Target, an archaeal SRPBCC family protein: MQDPNPLPWGAQDRFQAHFVVQQEIGNDTESWRLRRVARTRLKTTGHFGSKKIIGVTWEGGKLAEDLNADSSLNEMIASQSVNDATIFVDPTDNGIRIYGKWKNSYDFGITKELFDIYNNIAGYIKKIN

Starting nanobody, numbered sequentially along the chain: QVQLQESGGGLVQAGGSLRLSCAASGTTLSINTVGWYRQAPGKERELVAGIIGDAFVGYADSVKGRFTISRDNAKNTVYLQMNSLKPEDTAVYYCAVTSKFTFGRPSLYDYWGQGTQVTVSS

This is the structural model for those sequences.
Amino acid sequence: MQDPNPLPWGAQDRFQAHFVVQQEIGNDTESWRLRRVARTRLKTTGHFGSKKIIGVTWEGGKLAEDLNADSSLNEMIASQSVNDATIFVDPTDNGIRIYGKWKNSYDFGITKELFDIYNNIAGYIKKIN
Amino acid sequence: QVQLQESGGGLVQAGGSLRLSCAASGTTLSINTVGWYRQAPGKERELVAGIIGDAFVGYADSVKGRFTISRDNAKNTVYLQMNSLKPEDTAVYYCAVTSKFTFGRPSLYDYWGQGTQVTVSS
């Protein structure tokens, strides 16, 4: 979330983007939130700069359990770069965020493939009771 | 033919709020990425906020926490809710649309609205 590096070209205004799922908080706010926390854990081989993802699992609450059961989605994630396959999901006051590692880029985009992965995760979020 | 029309600008005191609208016509499915830009006199257009699909949203640091972008696909309209307005927010605000999955440079956008003036008095 927080930008760990200043902009490389000086005082240009920074721009940050997240995938946000709108959902009302349930009656048991802490339990409701913990069920919707998830993050990928990547198993890789190789060394820096040439690492290959050989496995994707999820850690967290109910959402992570549901995502672990979707081998097709996790294969899609495994085909991403290590940075893009590093995915976090957490509730905030403004909804449930799906996001990755910070990128220092002035074009501020997302690939269609990663957008589709996030949209699939959003589907799981919307189904949790 | 895609057309964009901004509305909702005006004069407001510092600390106040405005909601801008960007209504599209031409097709009901023509908007993939919408960016809000602003331009103060003597300055270049700068990206303020953007939305890809219904959920991938971004903000410039100067407006984060104060501005919220949203989309109503039934009305083919994107909104910019602007809260806690400051004199520095004074500008003409433009919406723009592209089929690309990125915000950023004005050259990425295929269609632009005519703009709506926002003036924030101290």

All structures and binding outcomes here are computed predictions, not measurements.

## Step 1: Position 53

With Gly53Ala, the binder is predicted to bind just as strongly. This CDR2 position only grazes the target's helical Phe115, with or without the added methyl group. The starting design remains the current lead.

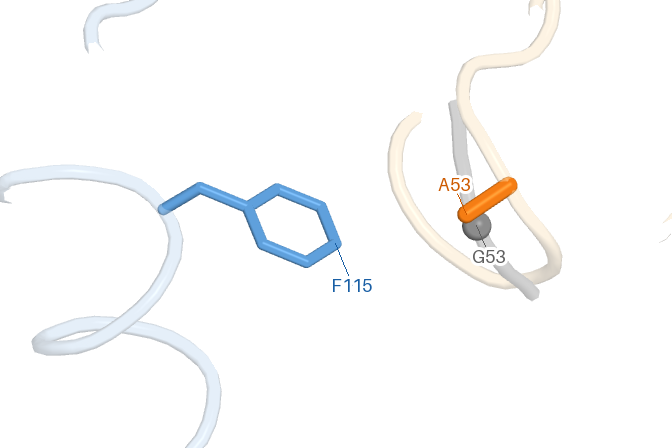
Gly53Ala beside target Phe115, with the old side chain gray, the new one orange and target residues blue. In every panel, a dashed line is a polar contact in that particular model; a bond that most other predictions lack is treated as absent in the text.

## Step 2: Positions 55, 56 and 104

Together, Ala55Val, Phe56Ser and Gly104Arg fall far below the current lead in predicted binding. No reliable binding pose emerges. Phe56 in CDR2 had packed against target Ala17, His18, Phe19, Ile110 and Phe115, a largely nonpolar patch that a small, polar serine would cover poorly. That is a plausible cause, though the three changes cannot be separated, and all are dropped.

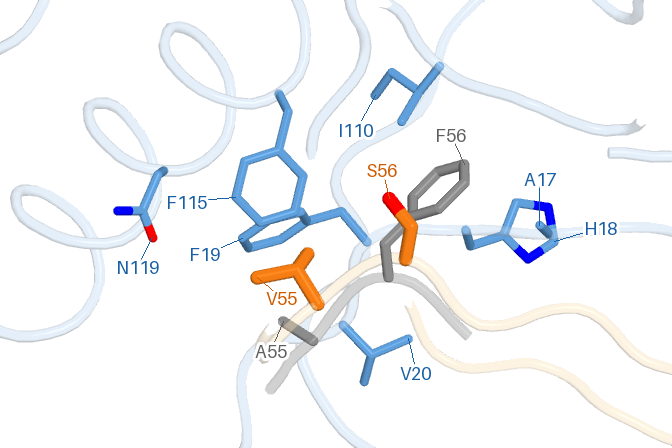
Phe56Ser and Ala55Val laid onto the earlier pose, near target Ala17, Phe19, Ile110 and Phe115.

## Step 3: Position 56

Phe56Met stabilizes the modelled complex. Methionine keeps all five of the phenylalanine's target partners and also reaches Tyr118. Its flexible, nonpolar chain probably fits between the target's strand and helix better than a rigid ring does. This design becomes the current lead.

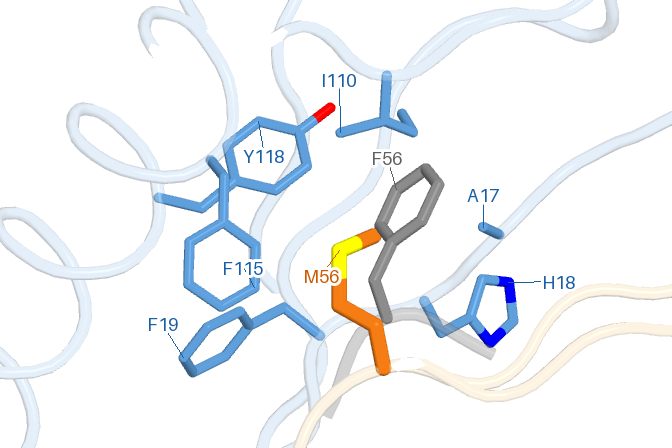
Phe56Met among target Ala17, His18, Phe19, Ile110, Phe115 and Tyr118.

## Step 4: Position 105

On Arg105Ile, predicted binding is essentially unaffected. The CDR3 arginine packs against target Tyr106 and forms a salt bridge with Asp107, whereas isoleucine merely brushes Tyr106. The salt bridge therefore seems to contribute little, and the current lead stands.

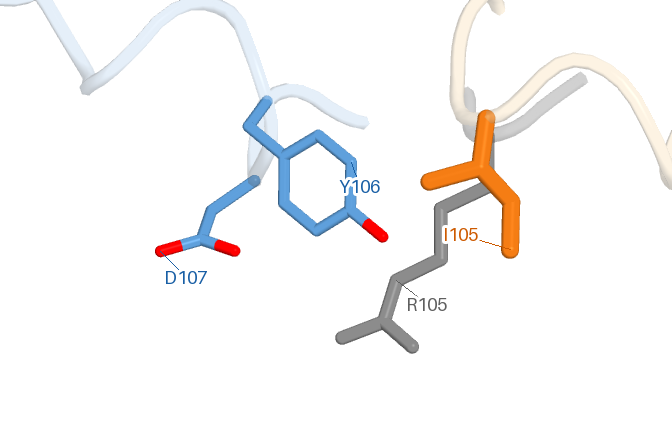
Arg105Ile beside target Tyr106 and Asp107.

## Step 5: Position 102

Computed binding is about the same with Thr102Arg. The CDR3 threonine lies lightly against target Gly109 and Ile110, while arginine packs on Gly109 and pairs with Asp107. Here too, a charge pair with Asp107 appears to be worth little, perhaps because water competes for it. The change is not kept.

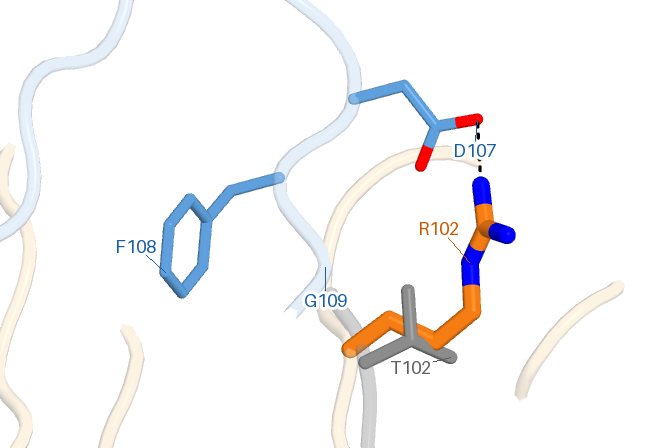
Thr102Arg near target Asp107, Phe108 and Gly109, with the old binder laid onto the new pose.

## Step 6: Position 50

Gly50Arg brings a large loss in predicted engagement of the target. The CDR2 glycine just meets target Phe15, and the variant has no dependable pose. A long, charged side chain probably cannot be accommodated against this aromatic surface, so glycine stays.

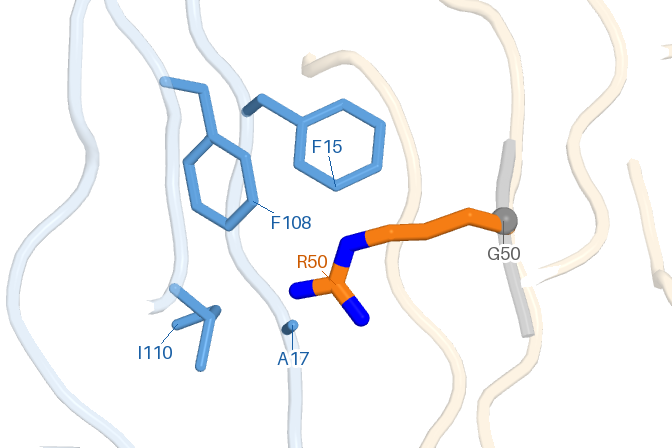
Gly50Arg laid onto the earlier pose, near target Phe15, Ala17, Phe108 and Ile110.

## Step 7: Positions 58, 101 and 103

With Gly58Lys, Phe101Leu and Phe103Tyr, the binder is expected to bind about as strongly, but in a different pose. In the current lead, Gly58 skims target residues 15 to 17, Phe101 packs on Phe115, and Phe103 covers Phe15, Ala17 and Phe108. Now Lys58 forms a salt bridge with target Glu30, Tyr103 packs on that same glutamate, and Leu101 meets Val37, Ala38, Arg39, Glu59 and Gly60. The tie does not show that the original site tolerates these changes, and none is kept.

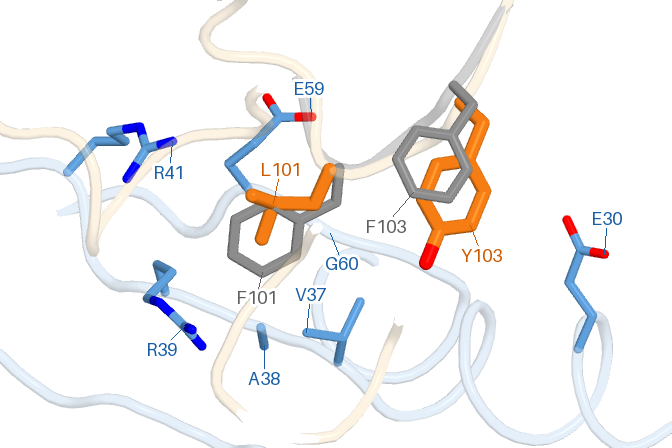
Phe101Leu and Phe103Tyr near target Glu30, Val37, Arg39 and Glu59, with the old binder laid onto the new pose.

## Step 8: Position 59

Tyr59Met roughly matches the current lead in predicted binding. Either residue at this CDR2 position hydrogen-bonds to target Gln16 backbone to backbone, which probably explains why the side chain matters little. Tyrosine is retained.

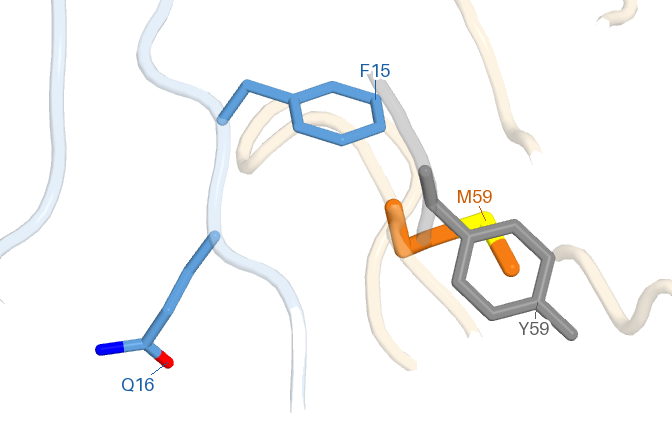
Tyr59Met beside target Phe15 and Gln16.

## Step 9: Position 58

Gly58Leu destabilizes the modelled complex, although leucine packs on target Phe15 and Ala17, which glycine only skims. The position lies between binder Val57 and Tyr59, whose backbones bond to the target's strand, so added bulk may strain that close pairing. Glycine stays.

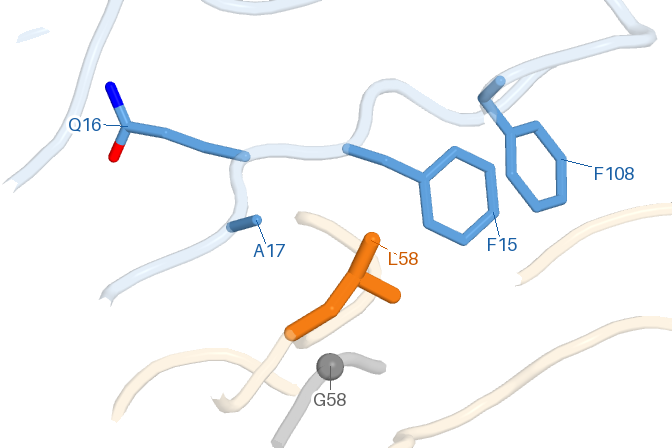
Gly58Leu against target Phe15, Gln16, Ala17 and Phe108.

## Step 10: Positions 50, 58 and 102

With Gly50Lys, Gly58Pro and Thr102Ile, predicted binding suffers severely, and no pose can be trusted. Both glycines had lain near target Phe15, and the threonine near Gly109 and Ile110. Lysine may crowd position 50 as arginine seems to, and proline could distort the pairing strand. No single change can be blamed, and the set is discarded.

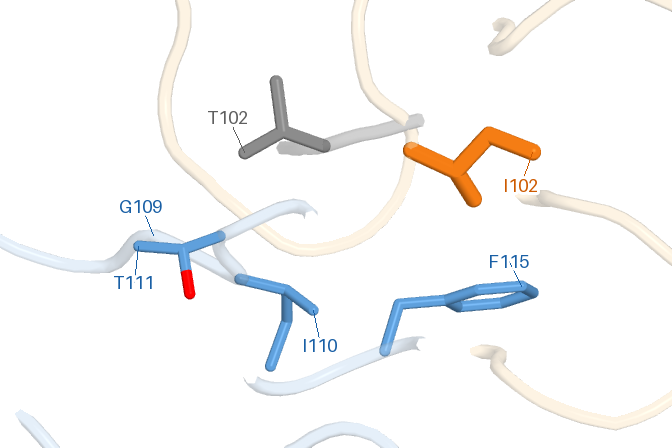
Thr102Ile laid onto the earlier pose, near target Gly109, Ile110, Thr111 and Phe115.

## Step 11: Position 58

Computed binding is far weaker with Gly58Trp, and the variant finds no credible pose. Tryptophan fares worse than the smaller leucine, consistent with little room over target Phe15, Gln16 and Ala17. The current lead is unchanged.

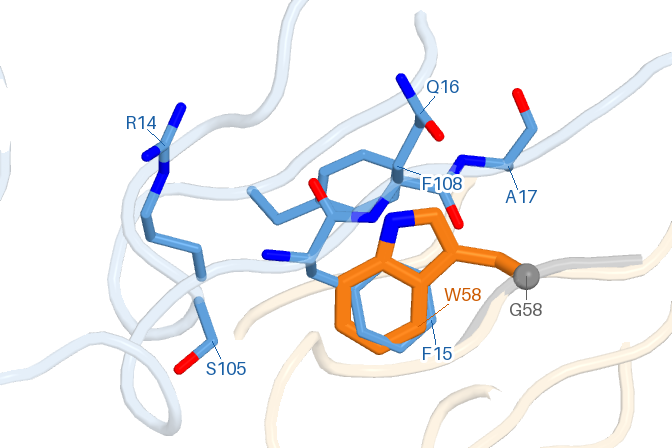
Gly58Trp laid onto the earlier pose, near target Phe15, Gln16, Ala17 and Phe108.

## Step 12: Positions 53, 55 and 103

Gly53Glu, Ala55Val and Phe103Leu together greatly improve predicted engagement. Val55 keeps alanine's packing on target Phe19 and backbone bond to Val20, and adds Phe115. Leu103 gives up Ala17, retains Phe15 and Phe108, and gains a backbone hydrogen bond with Ile110. Position 53 makes no steady contact before or after.

Elsewhere, binder Leu47 gains target Phe108, and Arg105 loses its salt bridge with Asp107. Closer nonpolar packing and the new backbone bond may explain the gain, though no change is isolated. All three pass into the current lead.

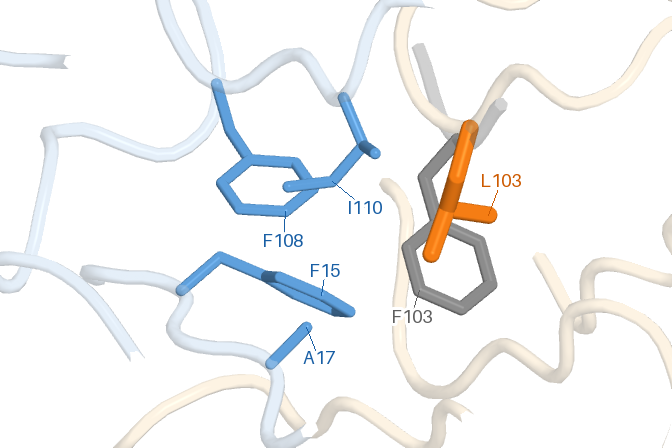
Phe103Leu among target Phe15, Ala17, Phe108 and Ile110.

## Step 13: Position 105

With Arg105Ile, the binder is now predicted to bind more strongly. Arginine, already without its salt bridge, only brushes target Tyr106 and Phe108, whereas isoleucine packs on Gly109 and Thr111. Binder Leu103 also gains packing on Ile110, and Lys64 no longer lies near the like charge of target Arg97. The same change was neutral in step 4, so its value seems to depend on how the surrounding CDR3 sits. It joins the current lead.

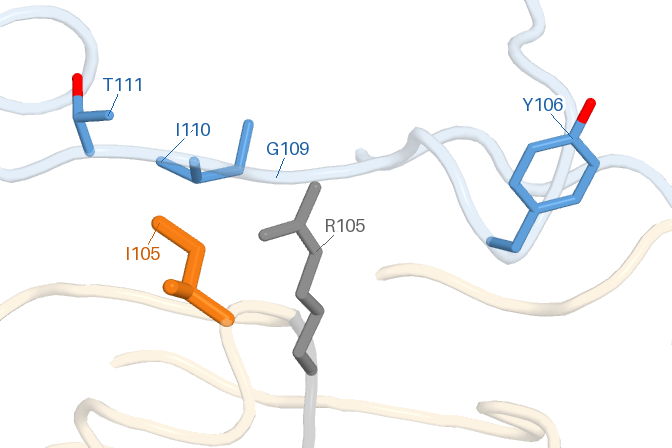
Arg105Ile near target Tyr106, Gly109, Ile110 and Thr111.

## Step 14: Positions 55, 103 and 104

Val55Leu, Leu103Gln and Gly104Met underperform the current lead in predicted binding. Leu55 preserves valine's contacts, and Met104 packs on target Phe108. However, polar Gln103 loses leucine's packing on Phe108 and Ile110 and its backbone bond. Binder Ile105 also leaves Gly109 and Thr111, and Lys64 again approaches target Arg97. A loosened CDR3 is the likeliest explanation, and the set is dropped.

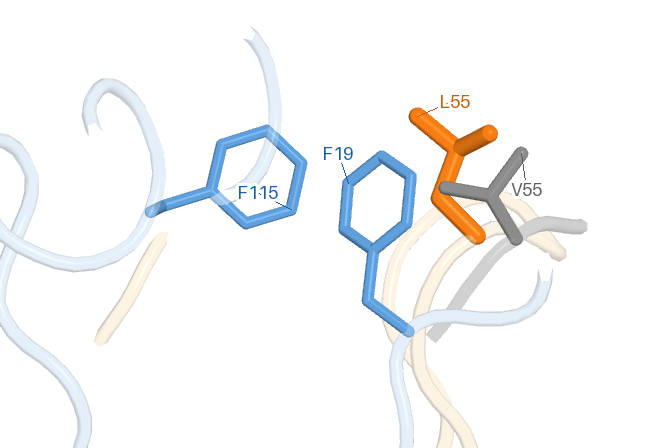
Val55Leu beside target Phe19 and Phe115.

## Step 15: Positions 55, 58 and 104

Val55Pro, Gly58Tyr and Gly104Asp sharply destabilize the modelled complex, leaving no reliable pose. Proline lacks the amide hydrogen that may be needed for the backbone bond to target Val20. Tyrosine adds bulk at position 58, and aspartate puts a charge where glycine had skirted target Phe108 and Gly109. Any of these could contribute, and none is kept.

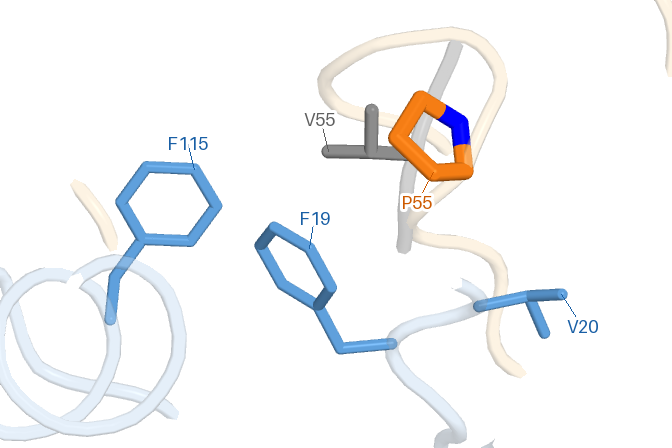
Val55Pro laid onto the earlier pose, near target Phe19, Val20 and Phe115.

## Step 16: Position 52

With Ile52Phe, predicted binding suffers greatly. Either CDR2 side chain packs on target Phe115, but with the larger ring, binder Leu47 loses Phe108, Thr102 loses Lys112, and Leu103 loses its packing on Ile110. The ring probably pushes neighboring parts of the interface apart, so isoleucine stays.

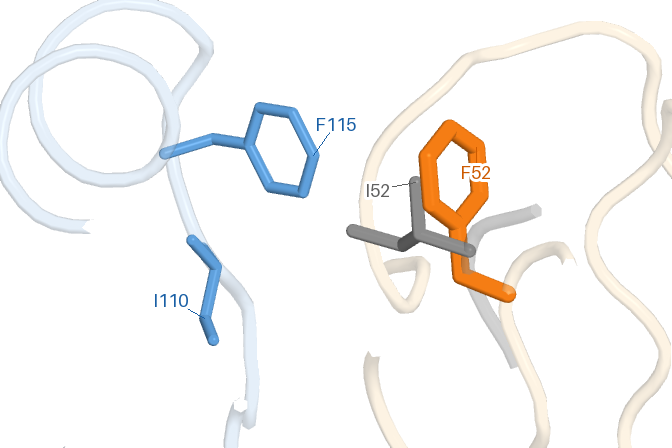
Ile52Phe beside target Ile110 and Phe115.

## The final design

The best design is that of step 13, carrying Gly53Glu, Ala55Val, Phe56Met, Phe103Leu and Arg105Ile. It has a confidently modelled interface and is predicted to bind far better than the start.

Final sequence: QVQLQESGGGLVQAGGSLRLSCAASGTTLSINTVGWYRQAPGKERELVAGIIEDVMVGYADSVKGRFTISRDNAKNTVYLQMNSLKPEDTAVYYCAVTSKFTLGIPSLYDYWGQGTQVTVSS

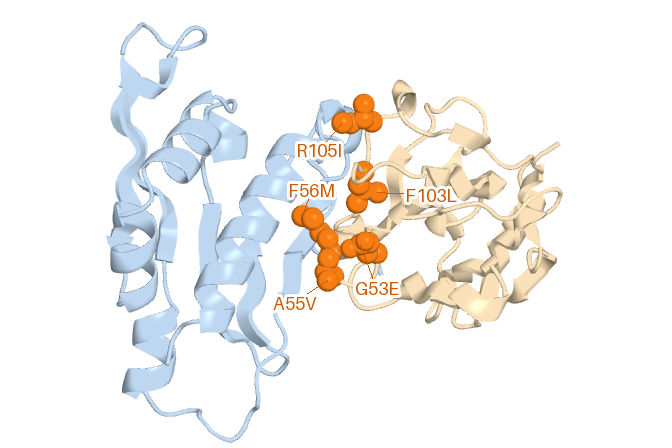
The final complex, with the target pale blue, the binder pale orange and side chains that differ from the start as orange spheres.

The predictions favor a binder that pairs its backbone with the target's strand and adjoining loop: binder residues 55, 57, 59 and 61 bond to target Val20, His18, Gln16 and Arg14. At one end, binder Asp61 adds a salt bridge with Arg14, and Ser62 hydrogen-bonds to Asp13.

Alongside this pairing, they favor nonpolar side chains, mostly of moderate size. Binder Ile52, Val55, Met56 and Phe101 surround target Phe115, with Met56 also reaching Phe19 and Tyr118. Binder Leu47 covers target Phe15 and Phe108, while Leu103 and Ile105 follow the loop from Phe108 to Thr111.

In this pose, the predictions argue for keeping glycine at binder positions 50 and 58 and avoiding an aromatic ring at 52. Polar residues at 56 or 103 and proline in the pairing strand also look unfavorable, though these appear only in combined changes. Salt bridges to target Asp107 offer no evident advantage.